# Antibody Fv variants against alkylmercury lyase

Target, alkylmercury lyase from Actinomycetes (residues unprefixed): MRIEILTIDGCPNGSAAERAVRHALSELGLETEPAVRVIRTPAEAAATAFAGSPTVLVDGVDAVPGSAPIQDLACRVYRTADGPSGHPSAEMLVPALRAALGS

Starting Fv (heavy chain H: and light chain L:, each numbered sequentially): VH: QVQLQQSGPRLVRPSQTLSLTCAISGDSVDSEGDSWSWIRQSPSRGLEWLGRTSYDSKWKNEYAVSVKSRITVNPDTSRNQFTLQLNSVTPEDTALYYCARIDDNKAGDTLGYWGQGTLVTVSS VL: QSALTQPASVSGSPGQSITISCTGTSSDVGISDTVTWYQQHPDKAPKVLLYFVSYRASGVSSRFSGSKSGNTASLTISGLQAEDQADYHCSSFAYKEPLVFGGGTKLTVL

Structure prediction before any mutation:
């Protein structure tokens, strides 16, 4: 299982997304280390499933469905159970992590 | 409850360094997830973000392009404060200076806690 | 120069609705939903009104609403009241500059 967190310089939510990923991994008893990748150009964004900063990829696929990939270097807003947020909640990430385990 | 208290000189001569301090109570300057900014305001430019310092496993500083060559923002964990140093000032740096912290639960771009403001005049 | 463009002034009479615009680029306003609106009364620090384009901060009247279309975000104040007379600022992020402001709009209540 490969976990990537795609960020851009200037978006403040990369660290919060990493904490949410680590929380979700801990809840599942997983010790996978997420990799942070900084996107610096539209071409880099287009080469991935980047959908705004931060994007969490599990095996190259966006862990939070419902957003289309973008090329613009822009921040992303998530609709969590507790209202709008600049990062996904751990709860939002758990389904994708479970699916990657082959459940 | 978070409070920000500013101090520093109100008159600075051209070519000198402007130095301001923002003391924090009700929070810690090295608290993860928090961001500590300096903003200034003038009639000609409105609000202008100058830079910030934040702690996320290590200290990160970010500065506005317009002042990047002249600015330093330093945290001081022992005094629970952060400072602004702006080198080589000119009269165009005359402004009302604010320190500010991001708002709780507003994920990164909202400034919810502000100092009282310090009007700094740069003049001979 | 401000990264976001606002009108310098807007005026209205009590009870009317007014709209203040904030125009940027696709990255800071168009695609991104990170626009914040601040209200500033004289001699006071700015106070958050709206964040993420349209969400009201705690304690902010429902007379304040936000939207965006294309690269322009809008603050609408309905039922205009004398205490609404203030300066209004928009902000968002830009690549490598985490916080950019509009030039500000002075609202006069006639």

All structures and binding effects described here were predicted, not measured.

## 1. L:Tyr95Asn

Per the model, L:Tyr95Asn probably impaired recognition of the target, so the starting Fv remained the working design. In CDR-L3, L:Tyr95 lay against Asp9 and Leu73 and hydrogen-bonded to the backbone of Arg40. The variant could not be placed reliably, but asparagine was presumably too short to span those residues.

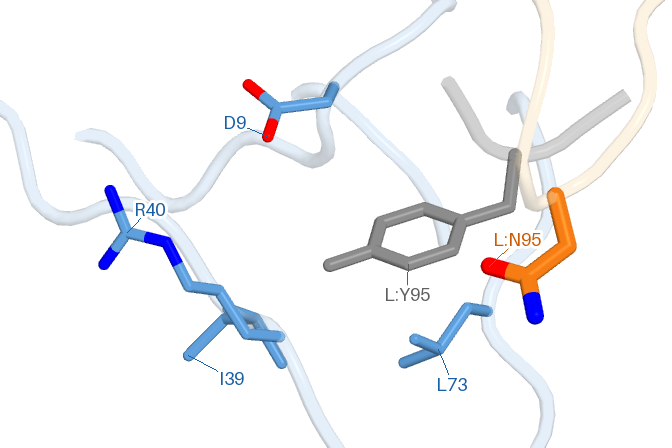
L:Tyr95Asn, with the old side chain in gray, the new one in orange, and target residues Asp9, Ile39, Arg40 and Leu73 in blue. Throughout, dashed lines are the polar contacts of just the one model drawn; some don't hold up in repeat predictions, and the text doesn't count them.

## 2. L:Tyr95Leu

With L:Tyr95Leu, predicted binding came out far weaker than for the working design, and tyrosine stayed. Again no trustworthy pose emerged. Leucine is hydrophobic, but has neither a flat ring nor a hydroxyl to offer the Arg40 backbone. Together with asparagine, it suggested that neither polarity nor hydrophobicity alone could stand in for tyrosine.

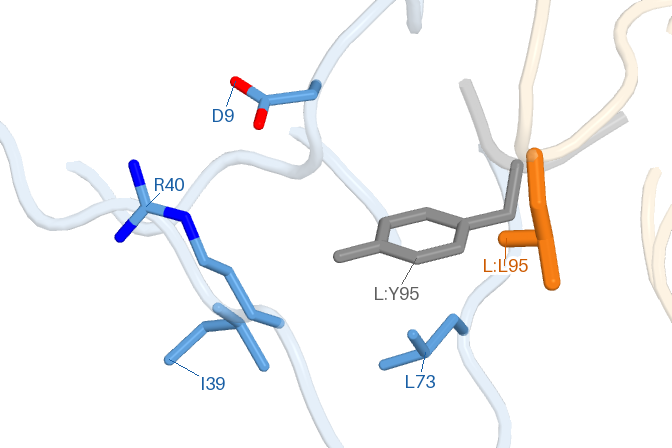
L:Tyr95Leu beside target residues Asp9, Ile39, Arg40 and Leu73.

## 3. L:Thr34Asp

Once L:Thr34Asp was made, predicted recognition deteriorated sharply, and the replacement was dropped. L:Thr34, in CDR-L1, had rested against Cys75. The variant's binding mode was uncertain, but a carboxylate would probably be costly to strip of water beside an uncharged cysteine.

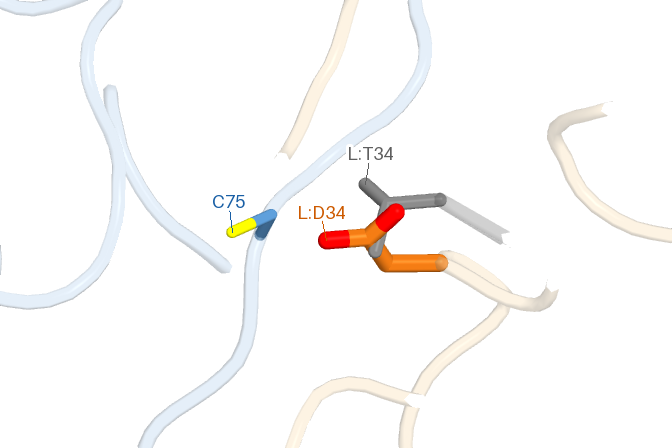
L:Thr34Asp beside target residue Cys75.

## 4. L:Thr34Tyr

By the model's reckoning, the L:Thr34Tyr variant was a far stronger binder, and it became the working design. Where threonine had reached only Cys75, tyrosine contacted Pro12, Cys75, Arg76 and Val77 and hydrogen-bonded to the Arg76 backbone. The large, uncharged side chain appeared to bridge separate target loops that threonine and aspartate were too short to connect.

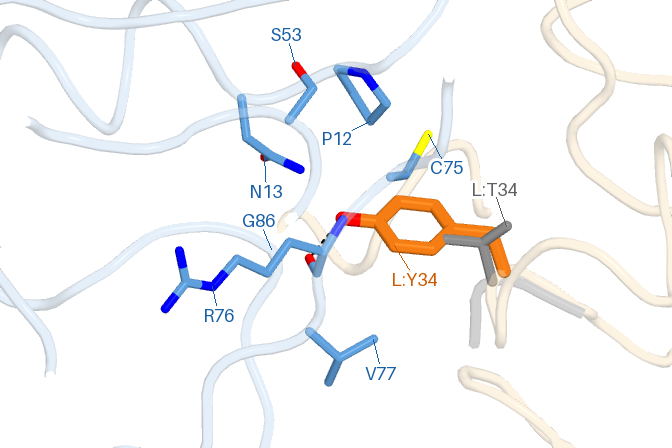
L:Thr34Tyr among target residues including Pro12, Asn13, Cys75, Arg76 and Val77.

## 5. L:Tyr34Phe

Per the model, L:Tyr34Phe probably impaired recognition severely, and the working design kept its tyrosine. Phenylalanine retained the ring but lacked the hydroxyl for bonding to the Arg76 backbone. With no dependable pose, its contacts were unknown. The result implied that the hydroxyl mattered alongside the ring, perhaps by satisfying polar groups that the ring would otherwise bury unpaired.

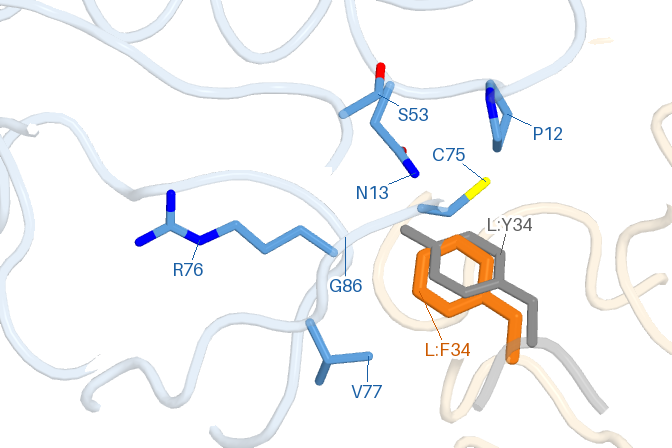
L:Tyr34Phe among target residues including Pro12, Asn13, Cys75, Arg76 and Val77.

## 6. L:Pro98Glu

With L:Pro98Glu, computed binding came out far weaker than for the working design, so proline was retained. L:Pro98, in CDR-L3, had sat against Gly10, where the absence of a side chain allows a close approach. The variant's placement was doubtful. Glutamate may have loosened the CDR, forced a charge into a tight space, or both.

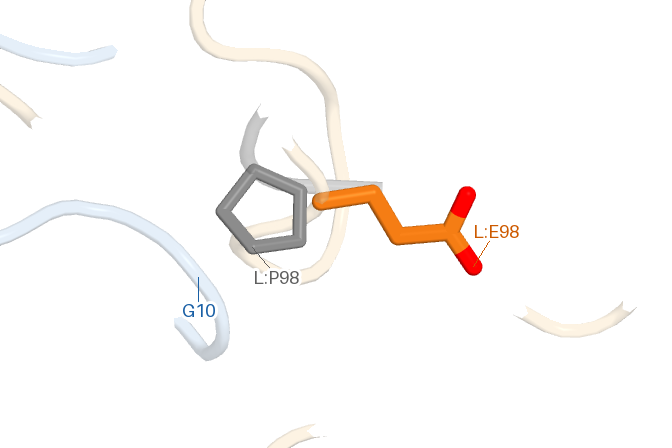
L:Pro98Glu near target residue Gly10, with the variant laid onto the earlier design's pose.

## 7. H:Asp109Glu

When H:Asp109Glu was made, predicted recognition continued essentially unaltered, and the working design stayed as it was. Either acid at this CDR-H3 position touched Pro12. Elsewhere, L:Phe93 gained contact with Pro12 and L:Tyr95 with Gly10, while H:Asp56 lost its packing against Ser15, and L:Tyr34 its packing against Pro12 and Arg76. These shifts may have roughly cancelled.

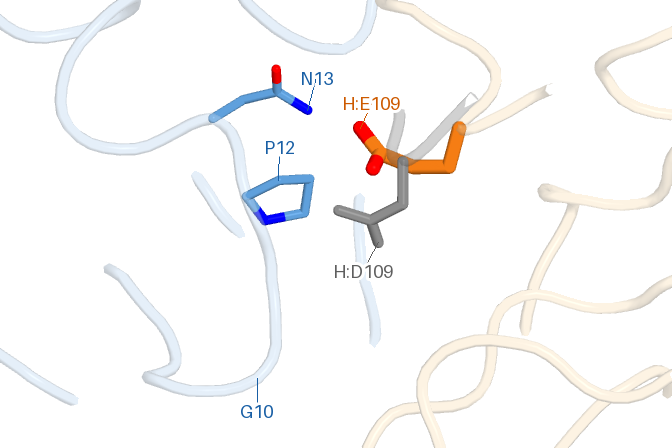
H:Asp109Glu beside target residues Gly10, Pro12 and Asn13.

## 8. H:Ser57Gly

By the model's reckoning, the H:Ser57Gly variant was a stronger binder than the working design, and the replacement was carried forward. Neither residue at this CDR-H2 position touched the target consistently, so contacts did not explain the gain. Glycine may have allowed a more comfortable backbone turn next to H:Asp56, which faced Ser15.

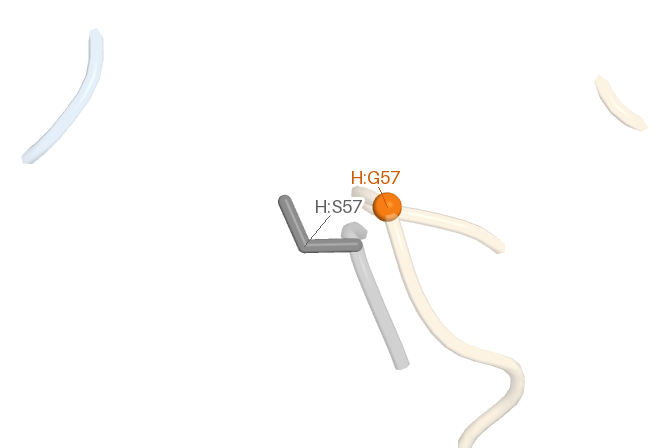
H:Ser57Gly, with no target residue close enough to be drawn.

## 9. L:Phe52Tyr

Per the model, L:Phe52Tyr probably impaired recognition greatly, and it was not kept. In CDR-L2, both rings lay against Val77, Pro84 and Ser85. Tyrosine added a hydrogen bond to the Gly86 backbone, and a salt bridge between H:Glu32 and Arg19, seen in the starting Fv, reappeared. These contacts did not account for the loss. Possibly, accommodating the hydroxyl in a snug site cost more than its bond returned.

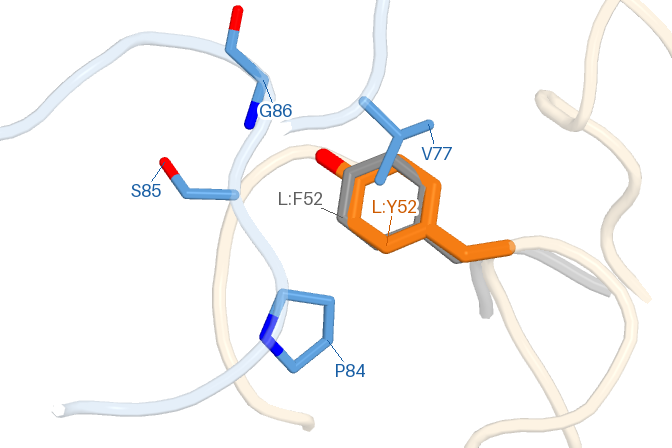
L:Phe52Tyr beside target residues Val77, Pro84, Ser85 and Gly86.

## 10. L:Ile31Phe

With L:Ile31Phe, modelled binding came out far weaker than for the working design, and isoleucine stayed. L:Ile31, in CDR-L1, had fitted against Asp72 and Ala74. No reliable arrangement was found for the variant, but the longer, rigid ring may have been too bulky for this stretch of target loop.

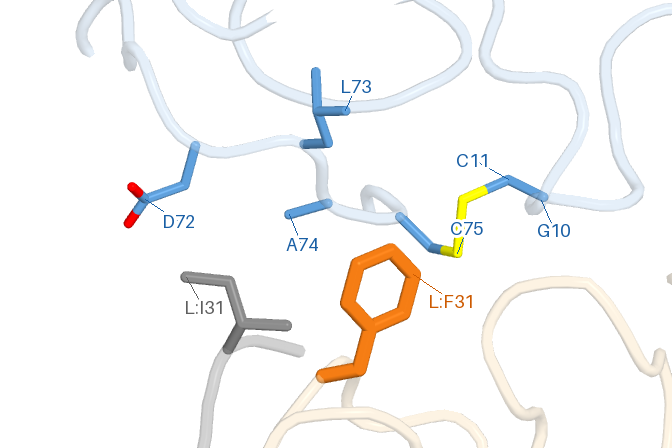
L:Ile31Phe near target residues Gly10, Cys11, Asp72, Leu73, Ala74 and Cys75.

## 11. H:Ile102Thr

Once H:Ile102Thr was made, predicted recognition improved, and the replacement joined L:Thr34Tyr and H:Ser57Gly in the working design. Neither side chain at this CDR-H3 position made lasting contact with the target. Elsewhere, the salt bridge from H:Glu32 to Arg19 returned, and L:Phe93 lost contact with Ile8. The benefit was presumably indirect, perhaps because the smaller, more polar residue changed how the loop settled.

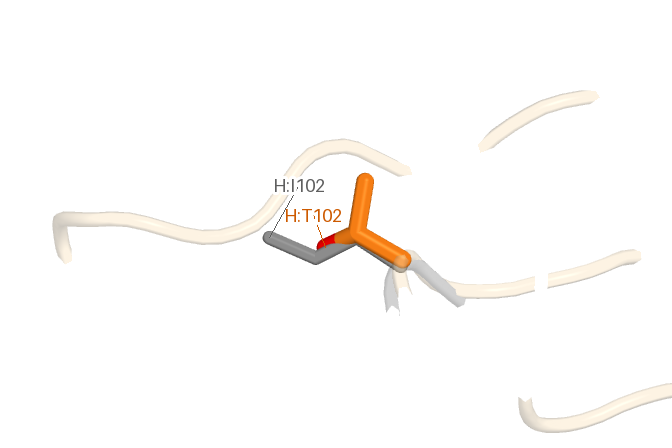
H:Ile102Thr, with no target residue near enough to be shown.

## 12. L:Ser32Arg

By the model's reckoning, the L:Ser32Arg variant was a far weaker binder than the working design, and it was set aside. L:Ser32, in CDR-L1, had hydrogen-bonded to the Cys75 backbone. Arginine bonded instead to the Ala51 backbone and lay along Ile70, Ala74 and Cys75, while L:Phe93 regained Ile8. The wider contact apparently did not repay the loss of serine's bond and the cost of confining a long, charged side chain.

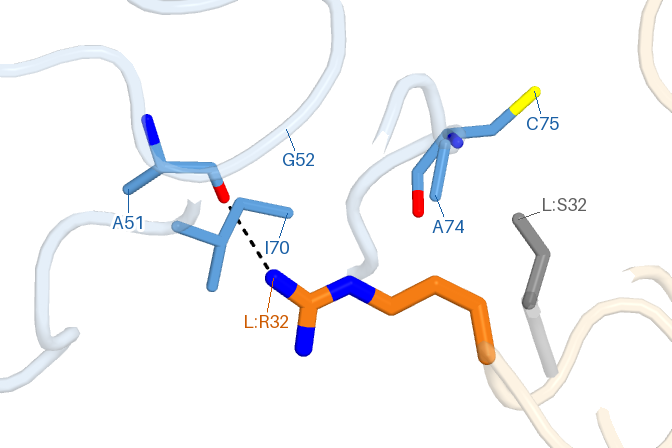
L:Ser32Arg among target residues Ala51, Gly52, Ile70, Ala74 and Cys75.

## 13. L:Asp33Trp

Per the model, L:Asp33Trp probably left recognition about intact, and the working design kept aspartate. Both residues at this CDR-L1 position only grazed Val77, which may explain why so drastic a replacement mattered so little. L:Phe93 picked up Ile8, while H:Asp109 lost Pro12 and L:Ser32 lost its bond to the Cys75 backbone. Losing that bond alone therefore seemed insufficient to explain the L:Ser32Arg result.

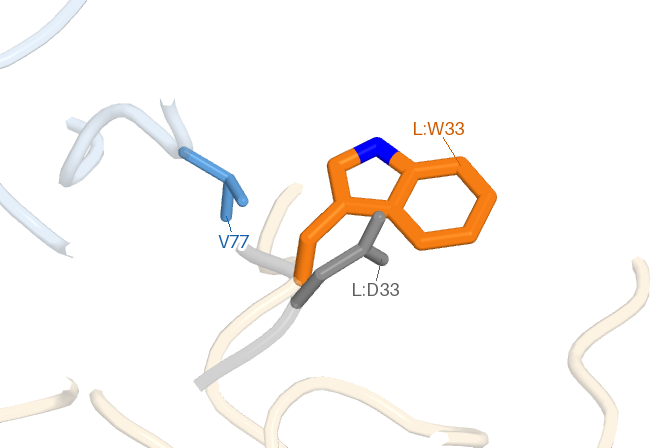
L:Asp33Trp beside target residue Val77.

## 14. L:Phe52Leu

With L:Phe52Leu, predicted binding came out weaker than for the working design, so phenylalanine stayed. Leucine still met Val77 and Pro84 but no longer reached Ser85, and H:Asp109 lost contact with Pro12. Taken with L:Phe52Tyr, this suggested a site suited to the full breadth of a phenyl ring, without a polar tip.

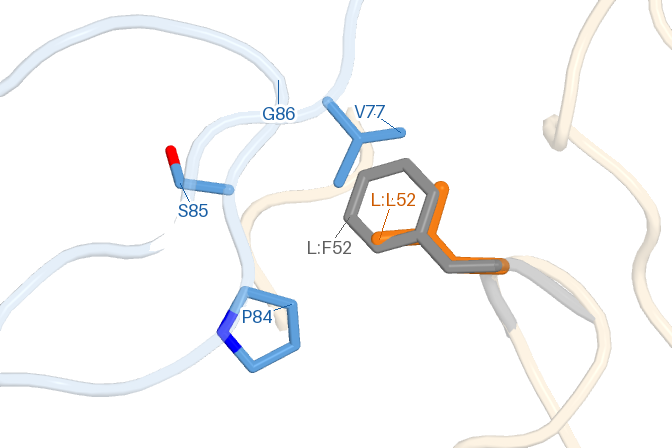
L:Phe52Leu beside target residues Val77, Pro84, Ser85 and Gly86.

## 15. H:Glu32Asp

When H:Glu32Asp was made, predicted recognition continued much as before, and the replacement was not adopted. In CDR-H1, glutamate had both lain against Arg19 and formed a salt bridge with it. The shorter aspartate kept only the packing, and H:Asp109 again lost Pro12. The salt bridge to this helical residue thus seemed to contribute little.

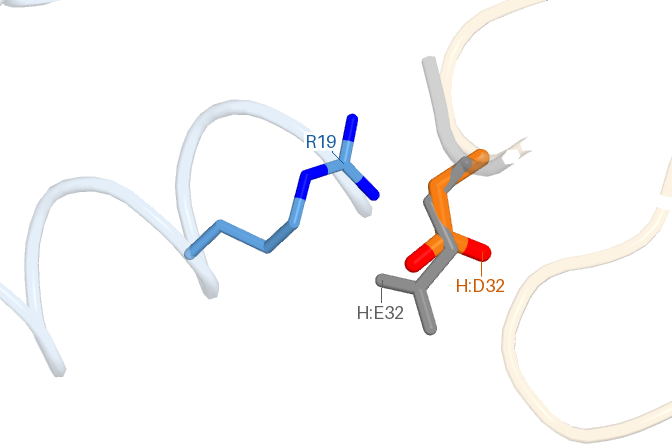
H:Glu32Asp beside target residue Arg19.

## Final design

The best-ranked design combined L:Thr34Tyr, H:Ser57Gly and H:Ile102Thr. It was predicted to bind far better than the starting Fv, and its interface was modelled with confidence.

Final Fv: VH: QVQLQQSGPRLVRPSQTLSLTCAISGDSVDSEGDSWSWIRQSPSRGLEWLGRTSYDGKWKNEYAVSVKSRITVNPDTSRNQFTLQLNSVTPEDTALYYCARTDDNKAGDTLGYWGQGTLVTVSS VL: QSALTQPASVSGSPGQSITISCTGTSSDVGISDYVTWYQQHPDKAPKVLLYFVSYRASGVSSRFSGSKSGNTASLTISGLQAEDQADYHCSSFAYKEPLVFGGGTKLTVL

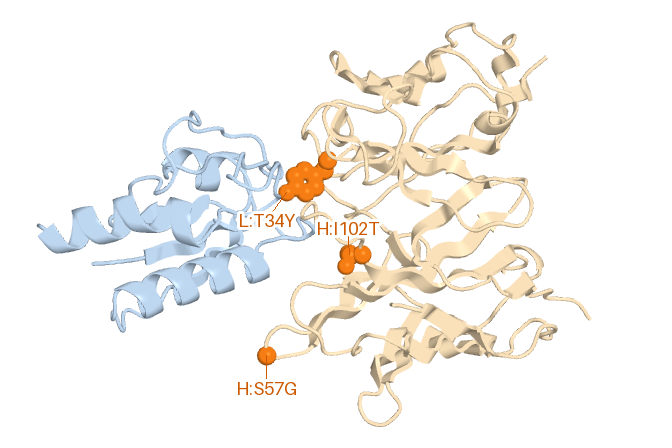
The whole final complex, with the target in pale blue, the binder in pale orange, and L:Thr34Tyr, H:Ser57Gly and H:Ile102Thr as orange spheres.

## What the target wants from a binder

The predictions favored light-chain aromatics fitted closely to the target's loops. The largest gain came from L:Tyr34, which in the final complex spanned Pro12 and Cys75 to Val77 and hydrogen-bonded to Asn13 and the Arg76 backbone. They also favored the plain ring of L:Phe52 against Val77, Pro84 and Ser85, and L:Tyr95 against Leu73, its only remaining partner in the final complex. Around these, compact residues were preferred: L:Ile31 against Asp72 and Ala74, L:Ser32 at the Cys75 backbone, and L:Pro98 against Gly10.

In the heavy chain, the smaller H:Gly57 and H:Thr102 improved predicted binding without steady target contact. Either acid served at H:32 and H:109, and the peripheral L:33 accepted even tryptophan.

The predictions argued against charged replacements at L:32, L:34 and L:98, a bulky ring at L:31, and non-aromatic residues at L:52 and L:95. They also argued against treating tyrosine and phenylalanine as interchangeable, since the hydroxyl was strongly favored at L:34 and strongly disfavored at L:52.